# Fitting an antibody Fv to a helical face of 3-hydroxyacyl-CoA dehydrogenase

The site on this Bacillota 3-hydroxyacyl-CoA dehydrogenase poses a problem in mixed chemistry. A helix exposes aliphatic and aromatic side chains, with charged and polar groups close by. An antibody has to cover the greasy surface while leaving those neighbors either water or a suitable partner.

Target sequence: MLRYDYPYNGKRYLANLNTGEIHDLLNEKPQCQINEIINFKMADTYTEALVTLGFHTSYLKPNGCHYCLPSEDKG

Starting Fv: VH: EVQLVESGGGLVQPGGSLRLSCAASGFTVSSYEIHWVRQAPGKGLEWVGALDTDGDKQYNSNLKSRFTISRDTSKNTVYLQMNSLRAEDTAVYYCARANFPEDGYYFDYWGQGTLVTVSS VL: DIQMTQSPSSLSASVGDRVTITCRASESVRDFLSWYQQKPGKAPKLLIYNANTLQSGVPSRFSGSGSGTDFTLTISSLQPEDFATYYCKQLLYLPYTFGQGTKVEIK

In silico complex, binder last:
Amino acid sequence: MLRYDYPYNGKRYLANLNTGEIHDLLNEKPQCQINEIINFKMADTYTEALVTLGFHTSYLKPNGCHYCLPSEDKG
Amino acid sequence: EVQLVESGGGLVQPGGSLRLSCAASGFTVSSYEIHWVRQAPGKGLEWVGALDTDGDKQYNSNLKSRFTISRDTSKNTVYLQMNSLRAEDTAVYYCARANFPEDGYYFDYWGQGTLVTVSS
Amino acid sequence: DIQMTQSPSSLSASVGDRVTITCRASESVRDFLSWYQQKPGKAPKLLIYNANTLQSGVPSRFSGSGSGTDFTLTISSLQPEDFATYYCKQLLYLPYTFGQGTKVEIK
């Protein structure tokens, strides 16, 4: 289930600006620890999440979360 | 109707300053990324910088921080402040709106451009 | 910076010809690749985004292919209105960068 309250605003993807991890909140798991993430941007698409991550943290390599976005997990 | 109109171009001497405007209509400027792209006469396109929906800015590092992007939401306008201008800054300057339709990313609307000529 | 290298830099073709323009990125840009058409005195016009997705209102004779580092724009049957300069552009890593352009001229 998506998180509709601020700051998540019903958007599907979370780009963690501290780690470069991207989470798919439609597939959120407890191991994602979303509540612990304090520096992030929300996006409606994976493409927007990637671009947003690159726009803000070009020094972090994008990586899908092992638990909620394993198809983009690069270790 | 979505529209972007650049203005403020003109002739300026080297070392001078100039502020370009990108006036938006048909959409709220703070709801989209706004990008500046330039094209020297007879040359290719070069990305200058952008302002995102949260007001964060990024610049082409090759321009050495001589350019500043800002926004006035009450006028629905984005600005490009250009300082310490050089002959190589002579170009047509475009503003463009970025869009994330479905699972894509591209510049969907461009202005017609405003010419900046840096010459003594 | 990601260098985008287009080939050829220019070409001459006749109406009805199949035209192929290539674009190579110095490192992978995944599918974050757009193609633009530009006529003299005009702003660029988007043709293709996501490497292979045709923008609304663009004729189906235009197509894009490729991913990673190697991309192709194809015009299946060149029309008189297609004589223009074409640019590829990557949109993954800042600064966003364009290819140097390919000028398509009438033979």

All structures here are predicted, and each change in binding reflects a model's rating of the variant's interface, with nothing measured. Antibody residues carry H: or L: for the heavy or light chain and are numbered sequentially along it. Residues without a prefix belong to the target.

At the start, CDR-H2 meets Lys41, Phe55 and His56, while CDR-H3 and CDR-L1 converge on Val51. CDR-L3 also reaches Phe55. Each step is compared with the parent sequence, the best design up to that point.

## Step 1: H:D52G

With H:D52G, the design ranks worse. H:Asp52 in CDR-H2 lies against Phe55 and hydrogen-bonds to His56. Glycine can do neither with a side chain, and it may also loosen the loop. The variant has no reliable modelled placement, so this explanation is inferred from the parent's contacts.

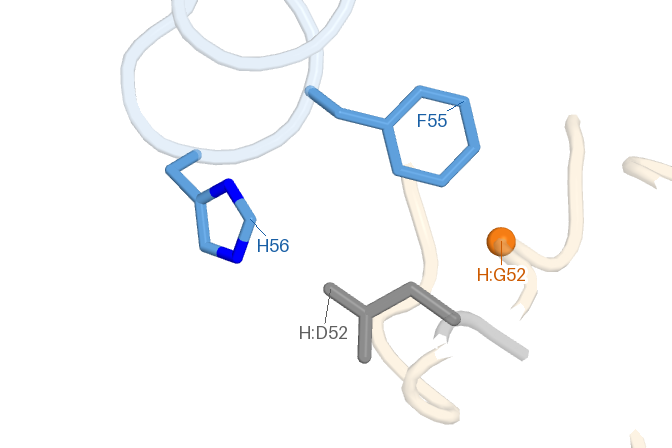
H:D52G beside Phe55 and His56, with the old side chain in gray, the new one in orange and target residues in blue. Each close-up shows one of several predicted models, with close polar atoms joined by dashes; the discussion ignores those that don't recur across predictions.

## Step 2: H:Y105F/H:F107W

The pair H:Y105F/H:F107W ranks about level with the parent sequence. In CDR-H3, H:Phe105 covers Val51 just as the tyrosine does, suggesting that the hydroxyl is dispensable. Position H:107 makes no consistent target contact with either ring. Neither substitution is kept.

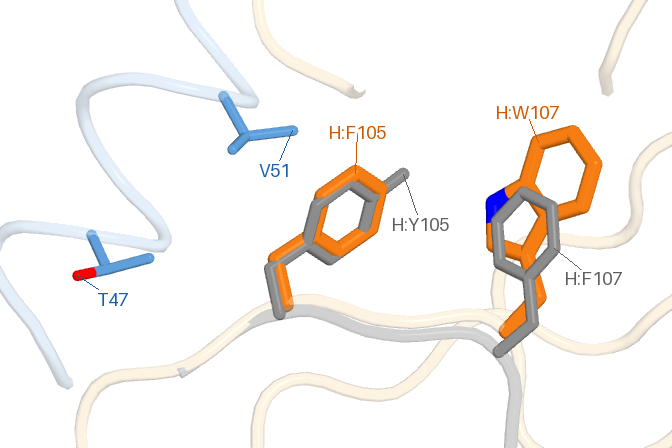
H:Y105F/H:F107W, shown with Thr47 and Val51.

## Step 3: H:Y105D

H:Y105D is predicted to bind far more weakly. The ring that rests on Val51 gives way to a short carboxylate, and the model can no longer position the antibody with confidence. Aspartate probably both uncovers the valine and brings a charge to a place where shedding water is costly.

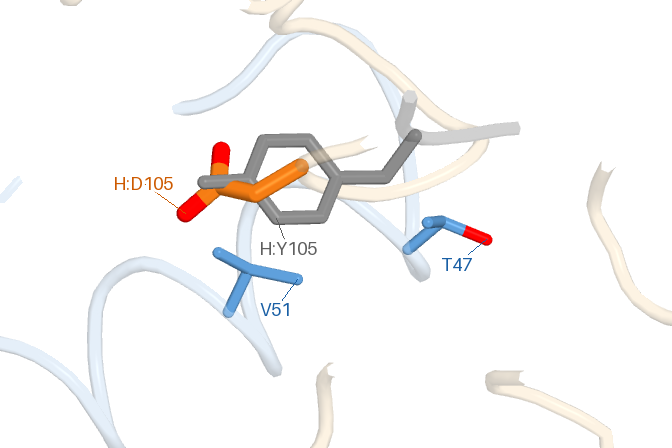
H:Y105D overlaid on the earlier design's pose, with Thr47 and Val51.

## Step 4: L:F32L

The L:F32L variant ranks better. L:Phe32 in CDR-L1 spans Thr47, Leu50 and Val51, whereas leucine touches only the latter two. The gain comes with no new partner at this position, so a plausible reading is that a smaller, branched side chain fits the aliphatic surface more comfortably. L:Leu32 joins the parent sequence.

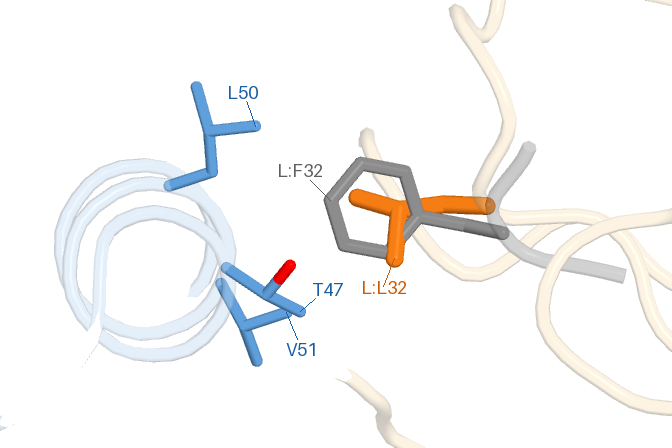
L:F32L next to Thr47, Leu50 and Val51.

## Step 5: H:D52H/L:R30K

Together, H:D52H/L:R30K are computed to be unfavorable. H:His52 still meets Phe55 but lacks the aspartate's hydrogen bond to His56. H:Asp54 picks up a bond to that histidine, while H:Asp56 loses its salt bridge to Lys41.

In CDR-L1, L:Arg30 hydrogen-bonds to Tyr46, leans on Leu50 and pairs with Glu72; lysine retains only the Leu50 contact. Both regions lose polar interactions, and this step alone cannot divide the blame.

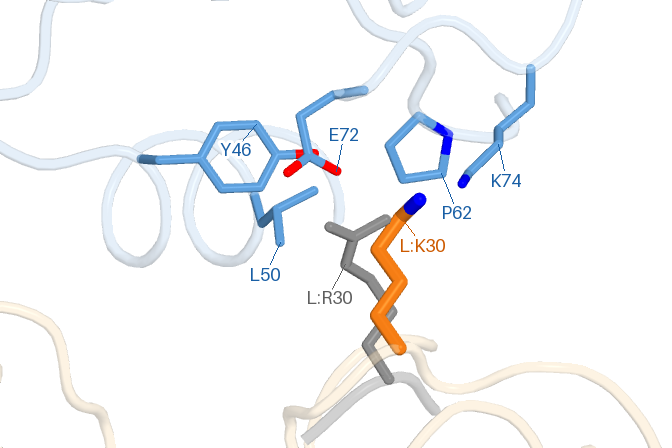
L:R30K among Tyr46, Leu50, Pro62, Glu72 and Lys74.

## Step 6: L:R30M

L:R30M leaves the score essentially unchanged. Methionine, like lysine, stays against Leu50 and gives up the bonds to Tyr46 and Glu72. Those bonds apparently add little, perhaps because water competes for them. This makes H:D52H the likelier culprit in step 5, although lysine was not tested alone. The parent sequence keeps arginine.

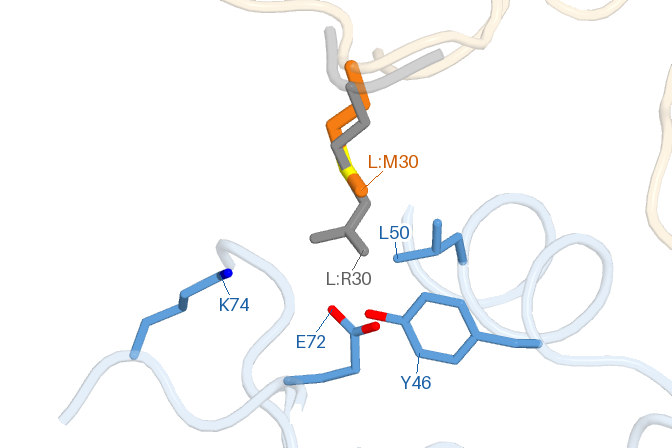
L:R30M with Tyr46, Leu50, Glu72 and Lys74.

## Step 7: H:G104W/L:Y96R

The combination H:G104W/L:Y96R is inferior by the score. Position H:104 in CDR-H3 only grazes Thr47, even as tryptophan. L:Tyr96 in CDR-L3 brushes Val51 and Phe55, and arginine brushes just Val51. Such faint contacts explain little. Added bulk in the loop or a charge beside the nonpolar patch could be responsible.

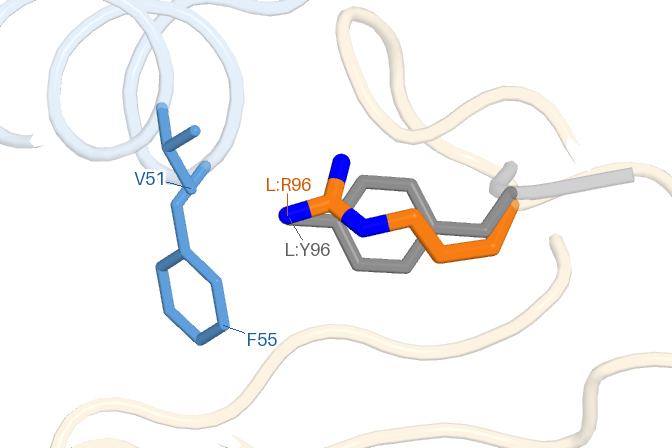
L:Y96R near Val51 and Phe55.

## Step 8: H:F100Y

For H:F100Y, predicted binding holds steady. Either ring at this CDR-H3 position sits against Glu48 and Val51. The added hydroxyl finds no hydrogen-bond partner on the target and seems to carry no penalty. Phenylalanine stays.

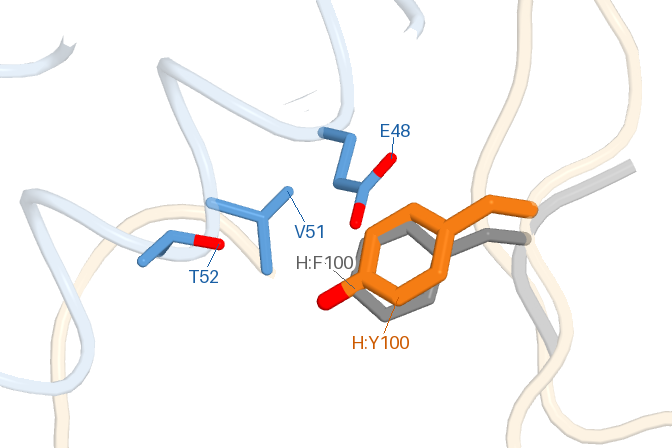
H:F100Y alongside Glu48, Val51 and Thr52.

## Step 9: H:Q58E/H:Y105E/L:Y93S

The triple substitution H:Q58E/H:Y105E/L:Y93S ranks far worse. In the parent, H:Gln58 of CDR-H2 contacts Phe55 and hydrogen-bonds to its backbone, H:Tyr105 covers Val51, and L:Tyr93 of CDR-L3 rests on Pro62. The variant yields no trustworthy bound arrangement.

Glutamate at H:105 echoes the acid of step 3 and might be enough to explain the loss. However, H:Glu58 also lacks glutamine's amide donor, and serine removes a ring, so no single cause is isolated.

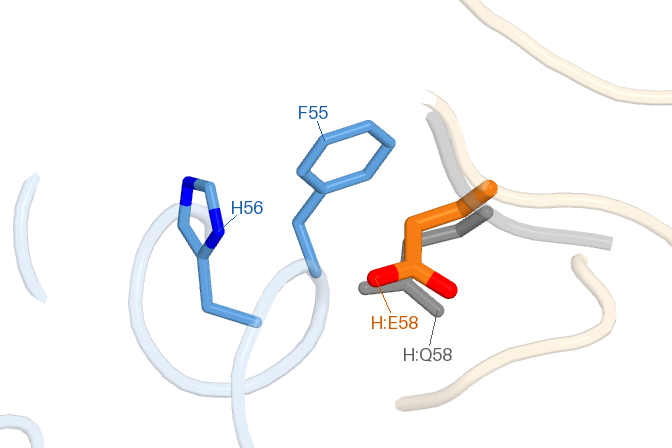
H:Q58E by Phe55 and His56.

## Step 10: L:L92F/L:L94V

With L:L92F/L:L94V, the Fv is predicted to bind more tightly. Position L:92 trades leucine's contact with Leu50 for a ring against Pro62. L:Val94 remains on Phe55, and its backbone now hydrogen-bonds to that of Gly54. Between them, L:Tyr93 settles against Gly54 and Ser58, while L:Arg30 loses its Leu50 contact and Glu72 salt bridge.

CDR-L3 appears to reseat against the end of the helix, where glycine allows a close approach. The credit belongs to the pair, and both are carried forward.

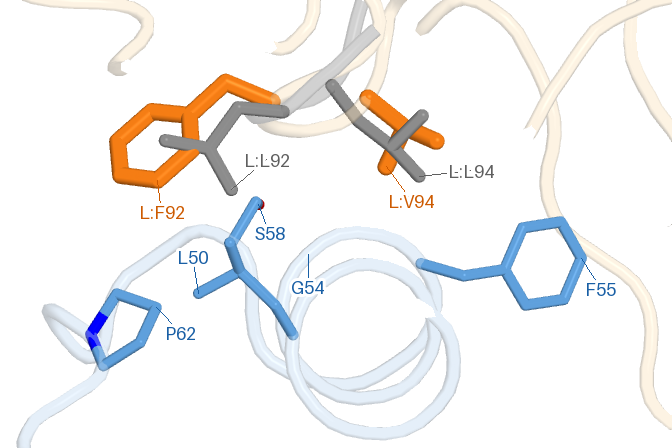
L:L92F/L:L94V with Leu50, Gly54, Phe55, Ser58 and Pro62.

## Step 11: H:Y105F/H:Y106L/L:Y93R

H:Y105F/H:Y106L/L:Y93R proves superior by the score. H:Phe105 preserves the Val51 contact, and its neighbor H:106 has no stable target contact before or after. L:Arg93 lies along Gly54 and Ser58 as tyrosine does, presumably using its long aliphatic stem.

The unchanged partners do not explain the gain. H:Y105F was part of a neutral pair in step 2, which points tentatively toward the other substitutions. All three enter the parent sequence.

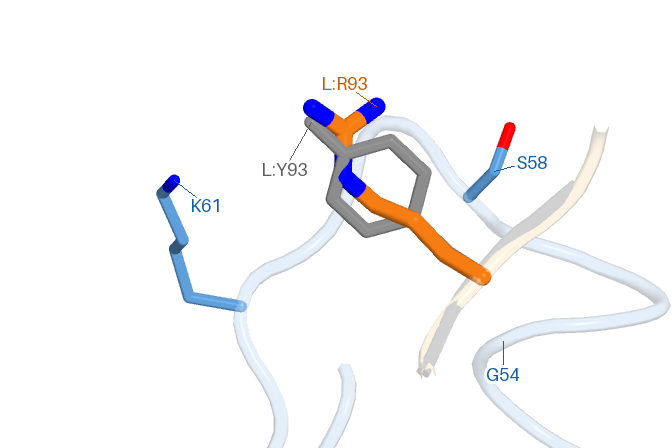
L:Y93R near Gly54, Ser58 and Lys61.

## Step 12: L:V94N

L:V94N is computed to be strongly unfavorable. Asparagine keeps the Gly54 backbone bond and the Phe55 contact, and adds a hydrogen bond to the Phe55 backbone. H:Asp52 also gains a salt bridge to Lys41, and L:Tyr96 closes on Phe55.

Against this, H:Gln58 loses its own bond to the Phe55 backbone, L:Arg30 loses one to the Pro62 backbone, and L:Arg93 leaves Gly54. The new amide may displace H:Gln58 while burying polar atoms where valine offers hydrocarbon. New hydrogen bonds need not improve an interface.

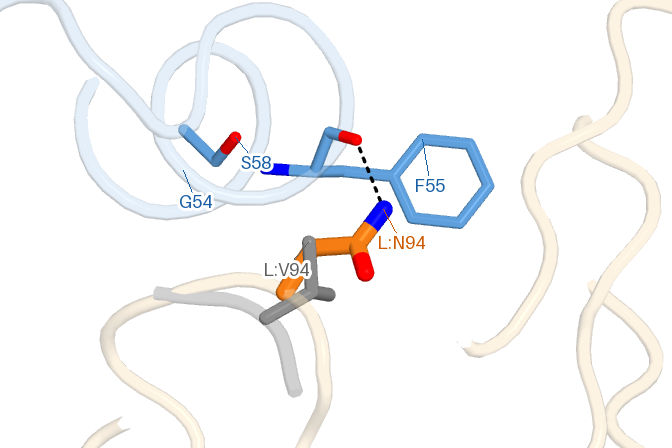
L:V94N beside Gly54, Phe55 and Ser58.

## Step 13: H:T53S/H:P101A

The H:T53S/H:P101A variant ranks about the same as its parent. Neither position, in CDR-H2 and CDR-H3 respectively, engages the target consistently before or after. The loops seem to tolerate losing a methyl group and a proline ring, and the pair is set aside.

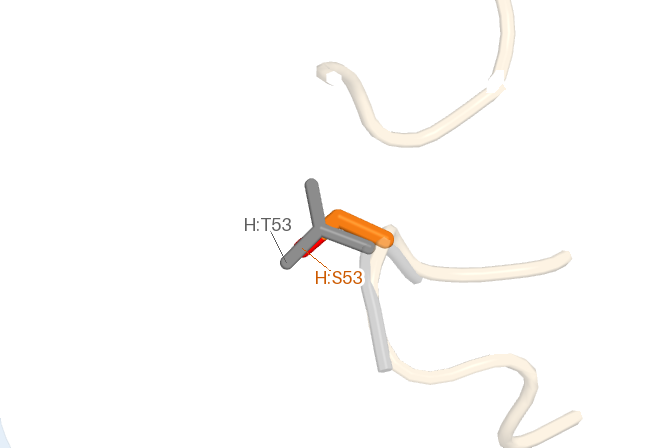
H:T53S, with no target residue close enough to be drawn.

## Step 14: L:L32F/L:L91V/L:V94L

Predicted binding is much weaker with L:L32F/L:L91V/L:V94L. L:Phe32 still meets Leu50 and Val51, and L:91 in CDR-L3 only skims Val51 as either residue. L:Leu94 keeps Phe55 but loses the backbone bond to Gly54. L:Phe92 comes away from Leu50 and Pro62, and L:Arg30 releases the Pro62 backbone.

Two of these substitutions restore larger starting residues, which may keep the light chain from seating closely. That fits steps 4 and 10, though the individual effects remain unresolved.

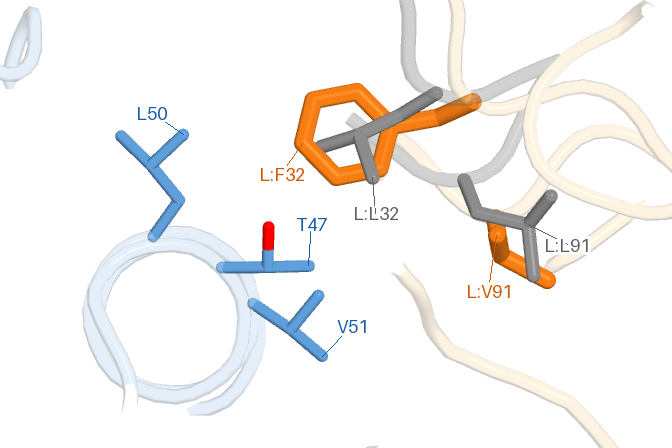
L:L32F/L:L91V with Thr47, Leu50 and Val51.

## Step 15: H:E33Y/H:K57T

H:E33Y/H:K57T is computed to be roughly neutral. H:Glu33 in CDR-H1 has no regular target partner, whereas tyrosine reaches Phe55. Position H:57 in CDR-H2 stays at the fringe of Phe55 as lysine or threonine. The added aromatic contact brings no evident net benefit, and the parent sequence stands.

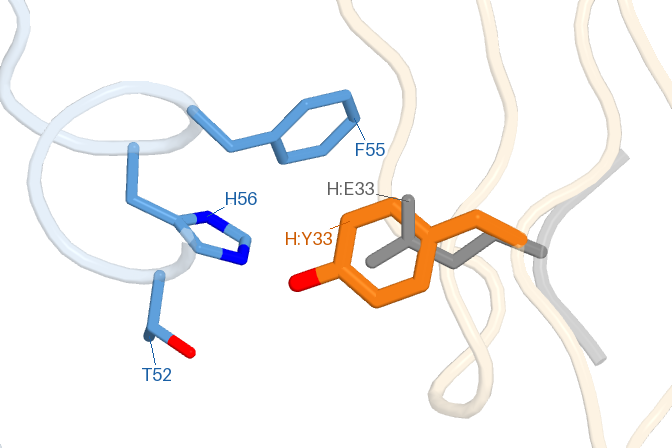
H:E33Y with Thr52, Phe55 and His56.

## Step 16: H:E33Y/L:Q55Y

The score also stays about level for H:E33Y/L:Q55Y. H:Tyr33 again gains the Phe55 contact that glutamate lacks. L:55 in CDR-L2 has no lasting contact with the target as glutamine or tyrosine. Neither is adopted.

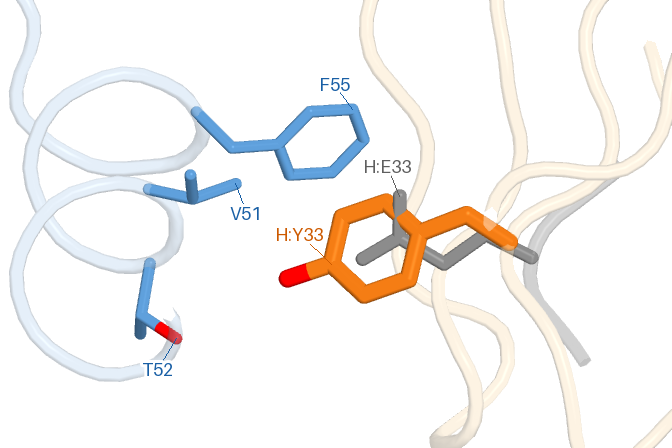
H:E33Y near Val51, Thr52 and Phe55.

## Step 17: H:E33Y

Alone, H:E33Y makes no appreciable difference to predicted binding. The tyrosine once more meets Phe55, so its companions in the previous two steps were probably not masking a gain. Phe55 is already surrounded by H:Ala50, H:Asp52, H:Gln58 and L:Val94, which may leave little for another ring to add. Glutamate remains.

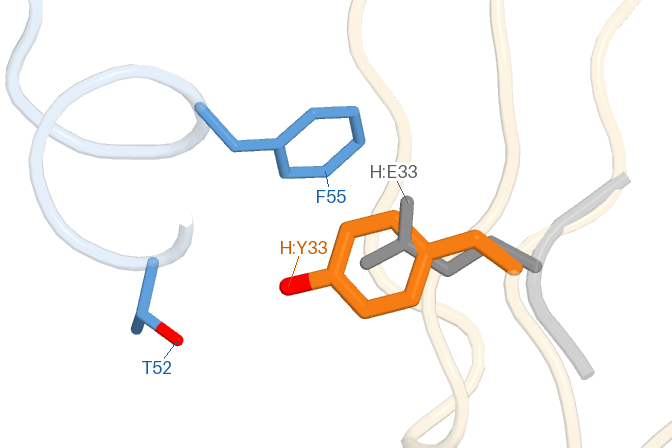
H:E33Y beside Thr52 and Phe55.

## The resulting design

The best design is the parent sequence established in step 11, carrying H:Y105F/H:Y106L/L:F32L/L:L92F/L:Y93R/L:L94V. It ranks far better than the starting Fv, and its interface is predicted with confidence.

Final Fv: VH: EVQLVESGGGLVQPGGSLRLSCAASGFTVSSYEIHWVRQAPGKGLEWVGALDTDGDKQYNSNLKSRFTISRDTSKNTVYLQMNSLRAEDTAVYYCARANFPEDGFLFDYWGQGTLVTVSS VL: DIQMTQSPSSLSASVGDRVTITCRASESVRDLLSWYQQKPGKAPKLLIYNANTLQSGVPSRFSGSGSGTDFTLTISSLQPEDFATYYCKQLFRVPYTFGQGTKVEIK

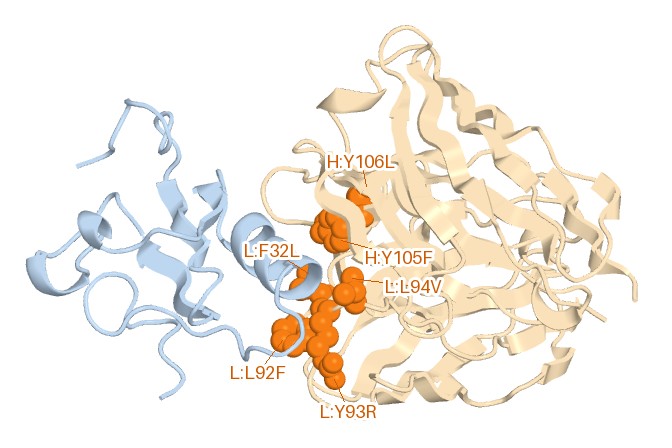
The final complex, with the target in pale blue, the binder in pale orange and side chains that differ from the start as orange spheres.

## What the predictions favor on this target

The predictions favor nonpolar cover over Leu50 and Val51: an aromatic ring, phenylalanine or tyrosine, at H:100 and H:105, and leucine over phenylalanine at L:32. In CDR-L3 they favor L:Phe92 together with the compact L:Val94. In the final model, that ring spans Leu50 and Pro62, while the valine meets Phe55 and bonds through its backbone to Gly54. Between them, either arginine or tyrosine can lie along Gly54 and Ser58.

The polar side of the site is served by CDR-H2, with H:Asp52 bonded to His56, H:Asp54 and H:Asp56 paired with Lys41, and H:Gln58 holding the Phe55 backbone. Of these, only H:Asp52 was tested alone, and the predictions favor keeping it.

The changes to avoid are an acid at H:105, asparagine at L:94, glycine and probably histidine at H:52, and a joint return to bulkier residues at L:32 and L:94. The modelled interface gains little from the Glu72 salt bridge or from another ring on Phe55.